Fitting a nanobody to an XdhC family protein

This site posed a mixed chemical problem. Its strands offered nonpolar side chains that a binder could cover, while an arginine, a histidine and several acidic residues lay in the same footprint. Burying such polar groups costs energy unless the binder replaces the water around them with suitable partners. The target was an XdhC family protein from Roseitalea porphyridii, possibly a single domain of it, and the binder was a nanobody of 116 residues.

Target sequence: MFTMTDASDHPLDFAERAMRQGREVAIASLIACPPAVALRVGQQMAVDEDDAIAGSLGNERIEAAIVARARAVIESGAPEIIDLDGSGAPGSPEDATMRVYIERVG

Starting nanobody: QVQLVESGGGLVQPRGSLRLSCAASGFTISNYFMSWYRQAPGKEREMVSTIFVKINPTNYSDSVKGRFTISRDNAKNTVYLHMNSLKPEDTAVYYCNAYDGKNDPWGQGTQVTVSS

A model of the two together, with the target as the first chain:
Amino acid sequence: MFTMTDASDHPLDFAERAMRQGREVAIASLIACPPAVALRVGQQMAVDEDDAIAGSLGNERIEAAIVARARAVIESGAPEIIDLDGSGAPGSPEDATMRVYIERVG
Amino acid sequence: QVQLVESGGGLVQPRGSLRLSCAASGFTISNYFMSWYRQAPGKEREMVSTIFVKINPTNYSDSVKGRFTISRDNAKNTVYLHMNSLKPEDTAVYYCNAYDGKNDPWGQGTQVTVSS
């Protein structure tokens, strides 16, 4: 059922390339969401020091929130767990709280 | 070689308990989301429980919350599903999955049958 085969656009490949280029990068991982949200726990998004993105965890509002926290994580080096309002993601708006783990890699 | 091997399935009476094991080899589970899925005859495979091994948060489907517990033993490179208060509708083949955002190996499954 679950197949993820596009290595060229994958967040982990993006992160590896960024690190080889001497760039700082963070990985955001979905660690919880309501069952009605059509996202997979473990799905990822990478963000580098210039806010370039690979992968996705939702719409542009959700991406912007993650980018902002990823920038803070890159600067501090301290990982964060954040709760985001997943409104506009598939599923119920009121029960759409997403939990995301963000860590610098590299 | 990357491999996941489930064990511990069997026949059990309603309200009984069972512990499933998933032993991983060829990789270390520490950076993985380790999950249990199940598939009953004529139904699609569904998520039962997930643990992100690195920082330990867990998720459960509504149908198993309060009855099932996922856990791990990093030294044995193994995750468990502790199943309590079993019901006939829990009858399914249970599959272990490991996911790190890129790699997505699956086990072969272990049958759990709950009968009156």
């Amino acid at each position: 059922m679950f197949t993820m085969t596009d290595a060229s656009d994958h967040p982990l490949d993006f992160a590896e390339r960024a690190m080889r280029q001497g760039r700082e990068v963070a990985i955001a991982s979905l660690i919880a969401c309501p069952p009605a949200v059509a996202l997979r726990v473990g799905q990822q998004m990478a963000v580098d020091e210039d806010d370039a993105i690979a992968g996705s965890l939702g719409n542009e509002r959700i991406e912007a929130a993650i980018v902002a926290r990823a920038r803070a994580v890159i600067e501090s080096g301290a990982p964060e767990i954040i709760d985001l309002d997943g409104s506009g993601a598939p599923g119920s708006p009121e029960d759409a709280t997403m939990r995301v783990y963000i860590e610098r890699v590299g | 070689q990357v491999q996941l091997v489930e064990s511990g399935g069997g026949l059990v009476q309603p309200r009984g308990s069972l512990r499933l094991s998933c032993a991983a080899s060829g990789f270390t589970i520490s950076n993985y989301f380790m999950s249990w899925y199940r598939q009953a005859p004529g139904k699609e495979r569904e998520m039962v429980s997930t643990i992100f091994v690195k920082i330990n948060p867990t998720n459960y489907s509504d149908s198993v919350k309060g009855r099932f517990t996922i856990s791990r033993d990093n030294a044995k490179n193994t995750v468990y599903l502790h199943m309590n208060s079993l019901k006939p509708e829990d009858t399914a083949v249970y599959y272990c999955n490991a996911y790190d955002g890129k790699n997505d190996p699956w086990g072969q499954g272990t049958q759990v049958t709950v009968s009156s």

All structures and outcomes here came from computational prediction and scoring of the interface, not from measurement. Residues are numbered sequentially along each chain, without an antibody numbering scheme. Each trial was built on the best design so far, called the reference, and compared with it.

Trial 1 combined F33G in CDR1 with Y99F in CDR3. F33 had covered target S29, L30, I31, V41 and G42, and Y99 had rested against target R40 and G42. The variant scored far below the reference and could not be placed reliably on the target. Losing the broad contact of the F33 ring was a likely cause, though the substitutions were not tested separately.

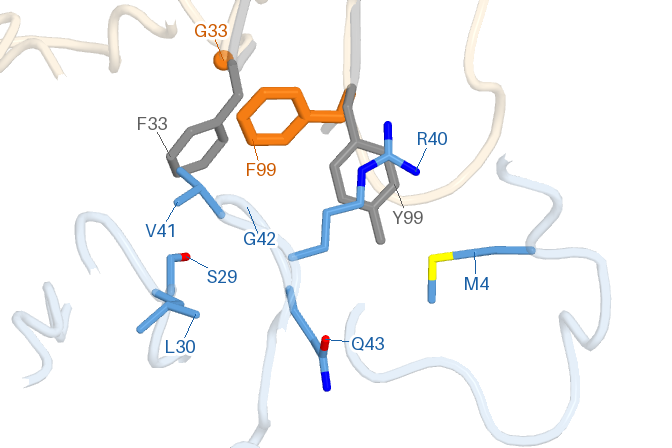
F33G and Y99F are overlaid on the reference pose, with old side chains gray, new ones orange and target residues, including S29, L30, R40 and G42, blue. The close-ups each come from a single predicted structure, whose polar contacts are dashed; the text counts only contacts that most of the models share.

Trial 2 paired N59D in CDR2 with D104N in CDR3. N59 had hydrogen-bonded to the backbone of target I31 and touched A32, while D104 had formed a salt bridge with target R40. The predicted loss was large, and the binding mode became uncertain. Both substitutions nearly preserved shape, which pointed to charge or hydrogen bonding as the difficulty.

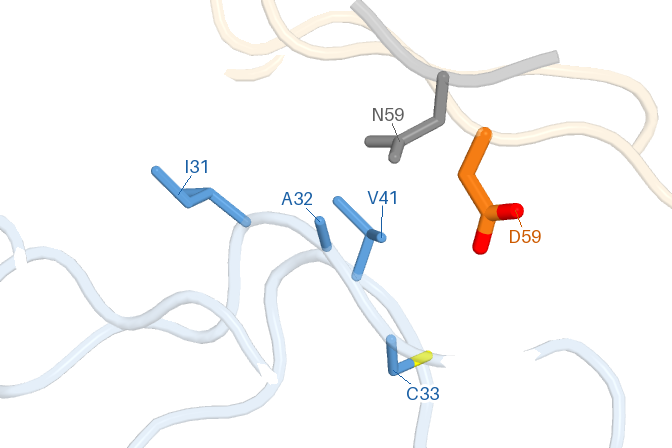
N59D is shown beside target I31, A32, C33 and V41.

Trial 3 made N97D and D104A in CDR3, where the old residues had held target R40 by a hydrogen bond and a salt bridge, respectively. The pair was predicted to be strongly deleterious. No dependable complex emerged, suggesting that an acid at position 97 could not simply replace the one at 104.

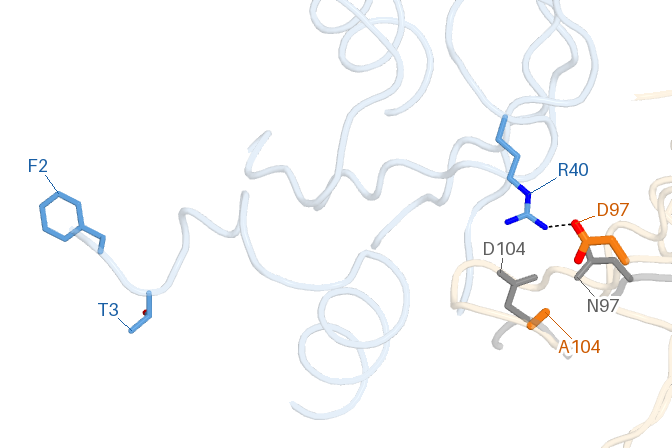
N97D and D104A appear with target F2, T3 and R40.

In trial 4, P57E changed a CDR2 residue lying against target I31, and D100L changed a CDR3 residue that only grazed target L12 and Q44. This was a much poorer predicted binder, with no settled orientation. A carboxylate beside nonpolar I31 may have been costly, as may altered loop shapes.

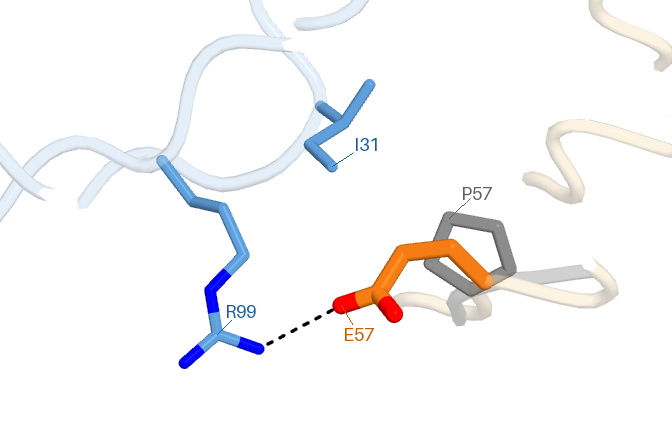
P57E is drawn near target I31 and R99.

Trial 5 introduced F52D and K102Y. F52 in CDR2 had contacted target I31 and Y101, while K102 in CDR3 had leaned on target H10 and paired with D13. Together they were expected to hurt badly. The new contacts were uncertain, but removing both an aromatic contact and a complementary charge offered a plausible explanation.

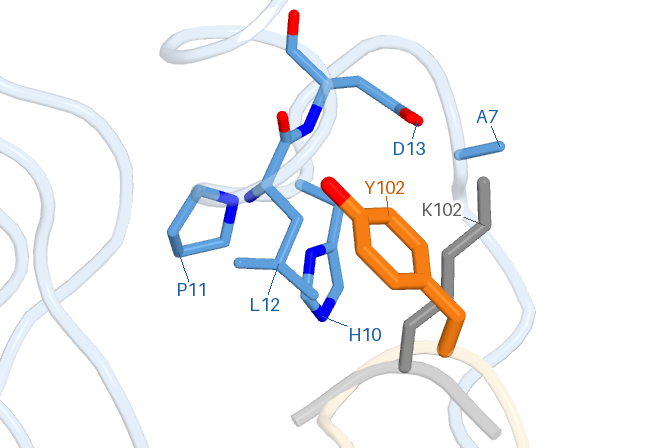
K102Y is overlaid on the reference pose near target H10, L12 and D13.

Trial 6 tested K54R in CDR2 with D104Y. The old residues had formed salt bridges with target E103 and R40, respectively. A large predicted loss followed, without a trustworthy model of the complex. Arginine kept its position's charge whereas tyrosine did not, so a weaker hold on R40 may have contributed.

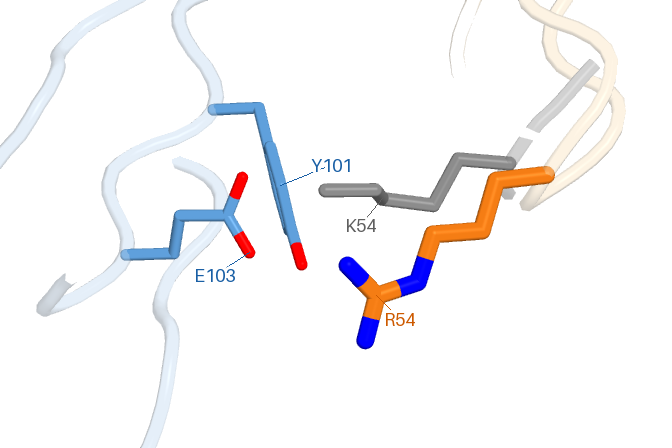
K54R is overlaid on the reference pose beside target Y101 and E103.

Trial 7 made F52V and P57S at two positions touching target I31, the first also reaching Y101. The design scored far below the reference, and its placement was unresolved. Valine and serine probably offered too little nonpolar surface to cover this patch.

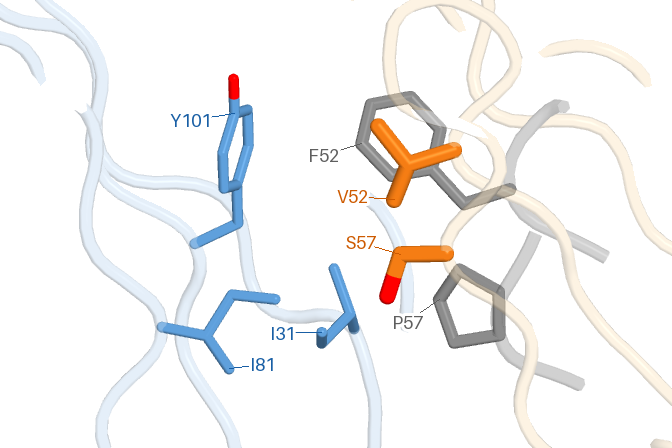
F52V and P57S are shown with target I31, I81 and Y101.

Trial 8 combined I55M and N59W in CDR2. I55 had rested on target Y101, and N59 had bonded to the target backbone at I31. The combination was predicted to be highly deleterious and gave no clear binding mode. Tryptophan may have been too bulky for a position occupied by a small amide, although methionine could also have contributed.

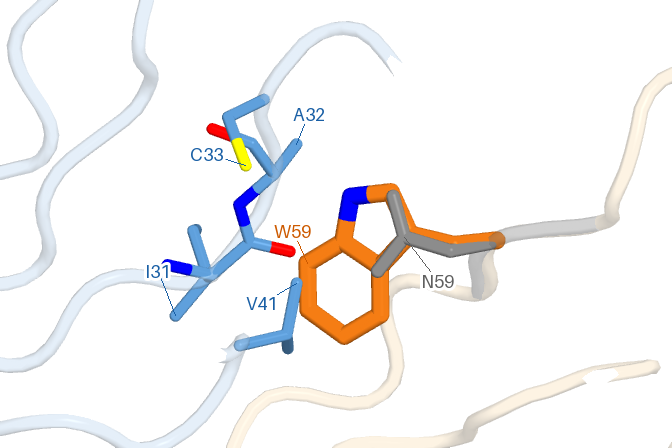
N59W is overlaid on the reference pose near target I31, A32 and V41.

Trial 9 brought together F52I, at the contact with target I31 and Y101, and D100E, at the fringe near target L12 and Q44. It yielded a far poorer predicted binder whose contacts could not be assigned. Isoleucine remained hydrophobic, hinting that the flat ring itself mattered, unless the longer acid was responsible.

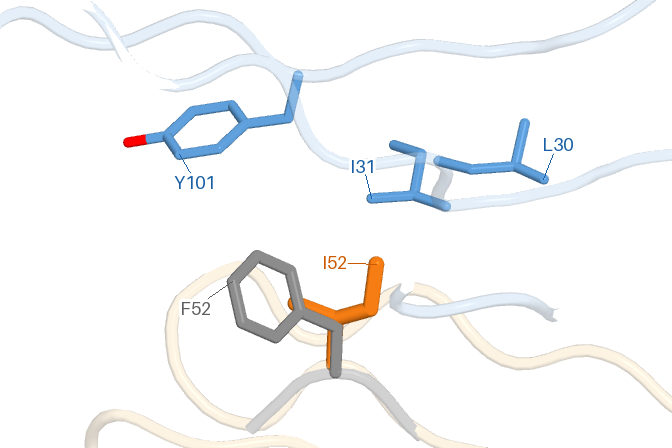
F52I is overlaid on the reference pose with target L30, I31 and Y101.

Trial 10 introduced P57I and K102R. P57 had touched target I31, and K102 had met target H10 and D13. The variant scored above the reference and replaced it, carrying both substitutions forward. I57 only brushed I31, while R102 kept the H10 contact and D13 salt bridge and added packing against target L12. Arginine's broader charged group plausibly suited this edge, though the gain belonged to the pair.

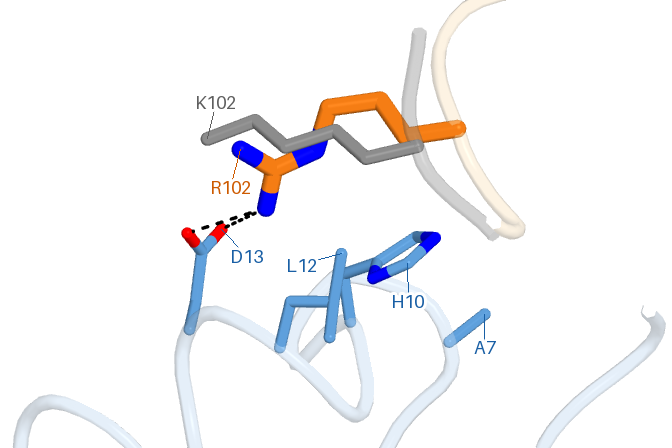
K102R appears among target A7, H10, L12 and D13.

Trial 11 made Y99T and R102I. Y99 had lain against target R40 and G42, and R102 against target H10, L12 and D13. The predicted loss was large, and no reliable arrangement was found. The shorter side chains presumably sacrificed both ring packing and charge pairing.

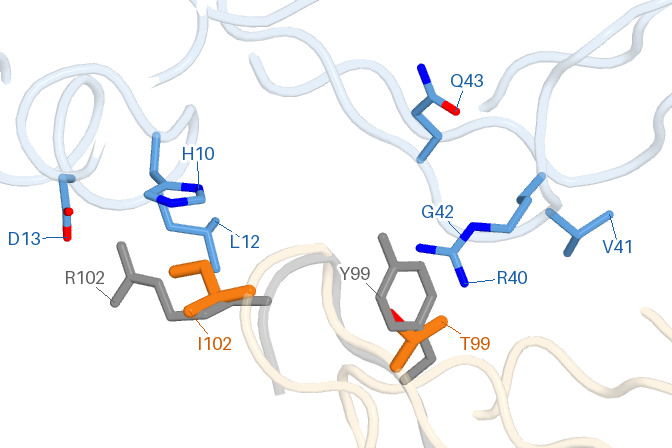
Y99T and R102I are shown with target H10, L12, D13, R40 and G42.

Trial 12 paired S35E in CDR1 with N97Q. S35 had made no consistent target contact, and N97 had hydrogen-bonded to target R40. The pair was predicted to be beneficial, and both entered the reference. E35 formed a salt bridge with R40, Q97 kept the hydrogen bond, and framework Y37 added another, while binder D104 lost its salt bridge. Binder I57 also settled against target I31, and binder D100 gained a backbone hydrogen bond to target H10. A fuller set of polar partners around R40 probably outweighed the lost interaction.

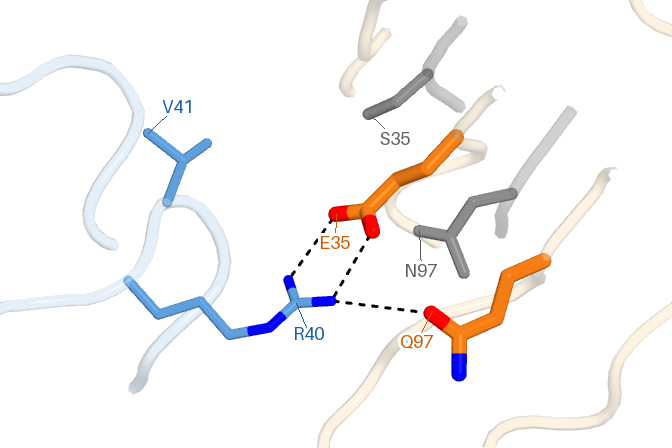
S35E and N97Q are drawn beside target R40 and V41.

Trial 13 combined K54R and Y99F. K54 had both packed against and charge-paired with target E103, and Y99 had contacted target R40 and G42. The design scored below the reference. R54 kept the salt bridge without the packing, and F99 kept its contacts. Elsewhere, binder T50 reached target V41, but binder N59 lost its bond to the I31 backbone. Small shifts across the interface may therefore have made these conservative substitutions costly.

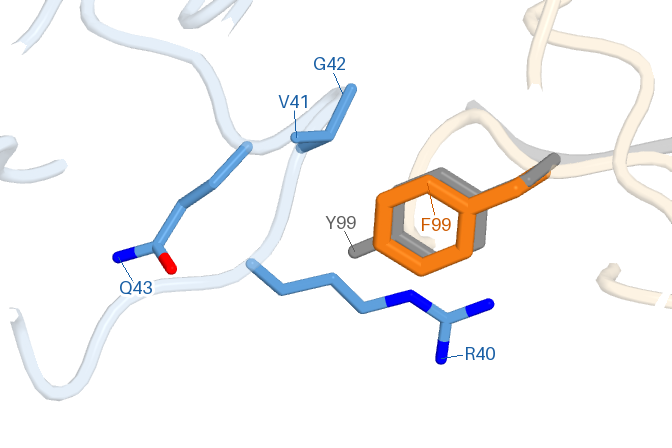
Y99F appears with target R40, V41, G42 and Q43.

Trial 14 tested E35S and R102Y. E35 had paired with target R40, while R102 had touched target H10 and L12 and by then bridged to both D13 and E16. These substitutions were expected to hurt greatly. S35 made no lasting contact, and binder Y37 released R40 as D104 regained it. Y102 lay against H10, L12 and D13 and hydrogen-bonded to D13. Binder K54 lost its packing and D100 its backbone bond. Giving up charge pairing in two regions was the likely cost.

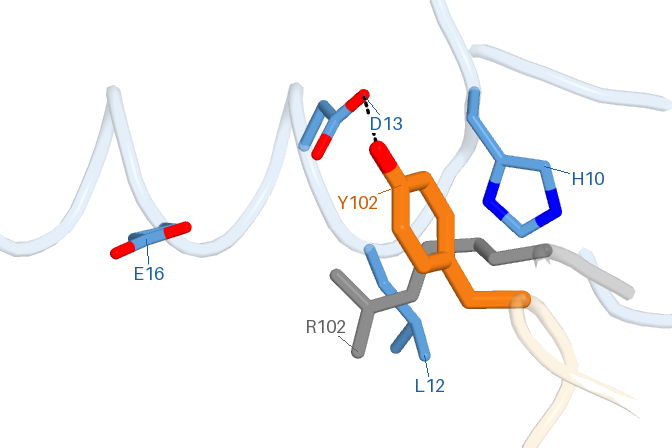
R102Y is shown against target H10, L12, D13 and E16.

Trial 15 made F52L and G101H. F52 had covered target I31 and Y101, and binder G101 in CDR3 had made a backbone hydrogen bond to target H10. The result was a much poorer predicted binder with no credible placement. Leucine may have covered the patch less well, or histidine may have distorted a loop that relied on glycine.

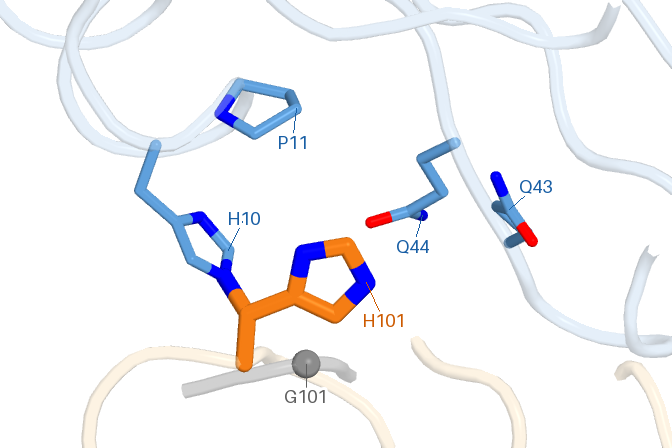
G101H is drawn near target H10, P11, Q43 and Q44.

Trial 16 introduced I55V and I57L, where the isoleucines had contacted target Y101 and I31, respectively. The variant scored far below the reference. V55 still touched Y101, while L57 met target I81 instead of I31. These modest contact changes did not explain the size of the predicted loss.

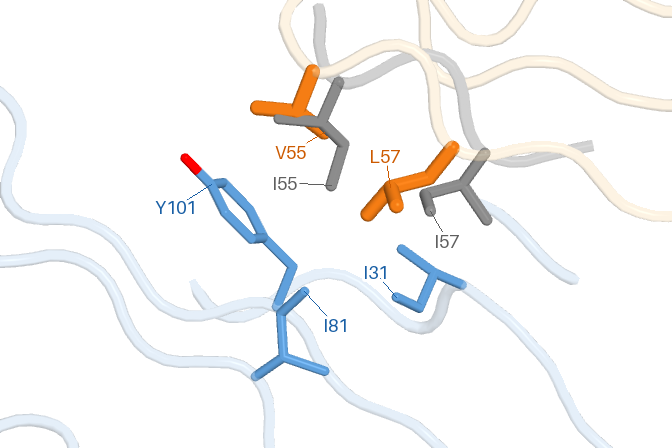
I55V and I57L appear with target I31, I81 and Y101.

The best design overall came from trial 12. It carried S35E, P57I, N97Q and K102R, scored far above the starting nanobody, and had a confidently predicted interface.

Final sequence: QVQLVESGGGLVQPRGSLRLSCAASGFTISNYFMEWYRQAPGKEREMVSTIFVKINITNYSDSVKGRFTISRDNAKNTVYLHMNSLKPEDTAVYYCQAYDGRNDPWGQGTQVTVSS

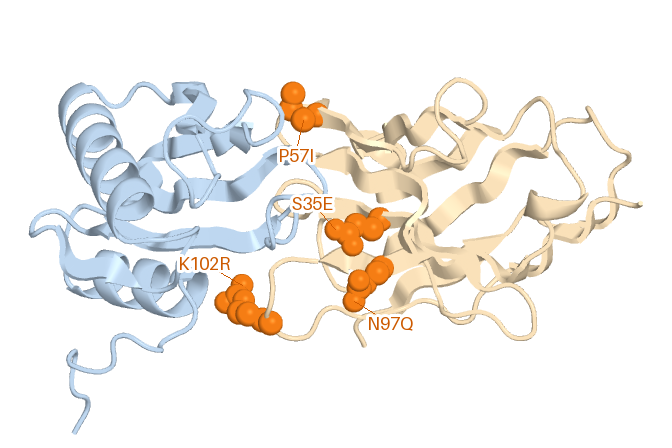
The whole final complex is shown with the target pale blue, the binder pale orange and the side chains changed from the start as orange spheres.

The predictions favored a binder that covered the target's strands with rings and branched nonpolar side chains. Binder F33 lay over target S29, I31, V41 and G42, binder F52, I55 and I57 shared the patch at target I31 and Y101, and binder Y99 rested against target R40 and G42. Around these contacts, they favored matched polar groups: binder E35, Y37 and Q97 for target R40, lysine at 54 for target E103, and arginine at 102 for target D13 and E16. A small amide at binder position 59 met the target backbone, and the backbone of binder D100 and G101 held target H10.

The predictions disfavored variants that removed those rings, dropped the charge at 35 or 102, put acids beside target I31, or added bulk at binder positions 59 or 101. Even conservative exchanges could bring a predicted loss. Because every trial changed two residues, these preferences were inferences from pairs of substitutions.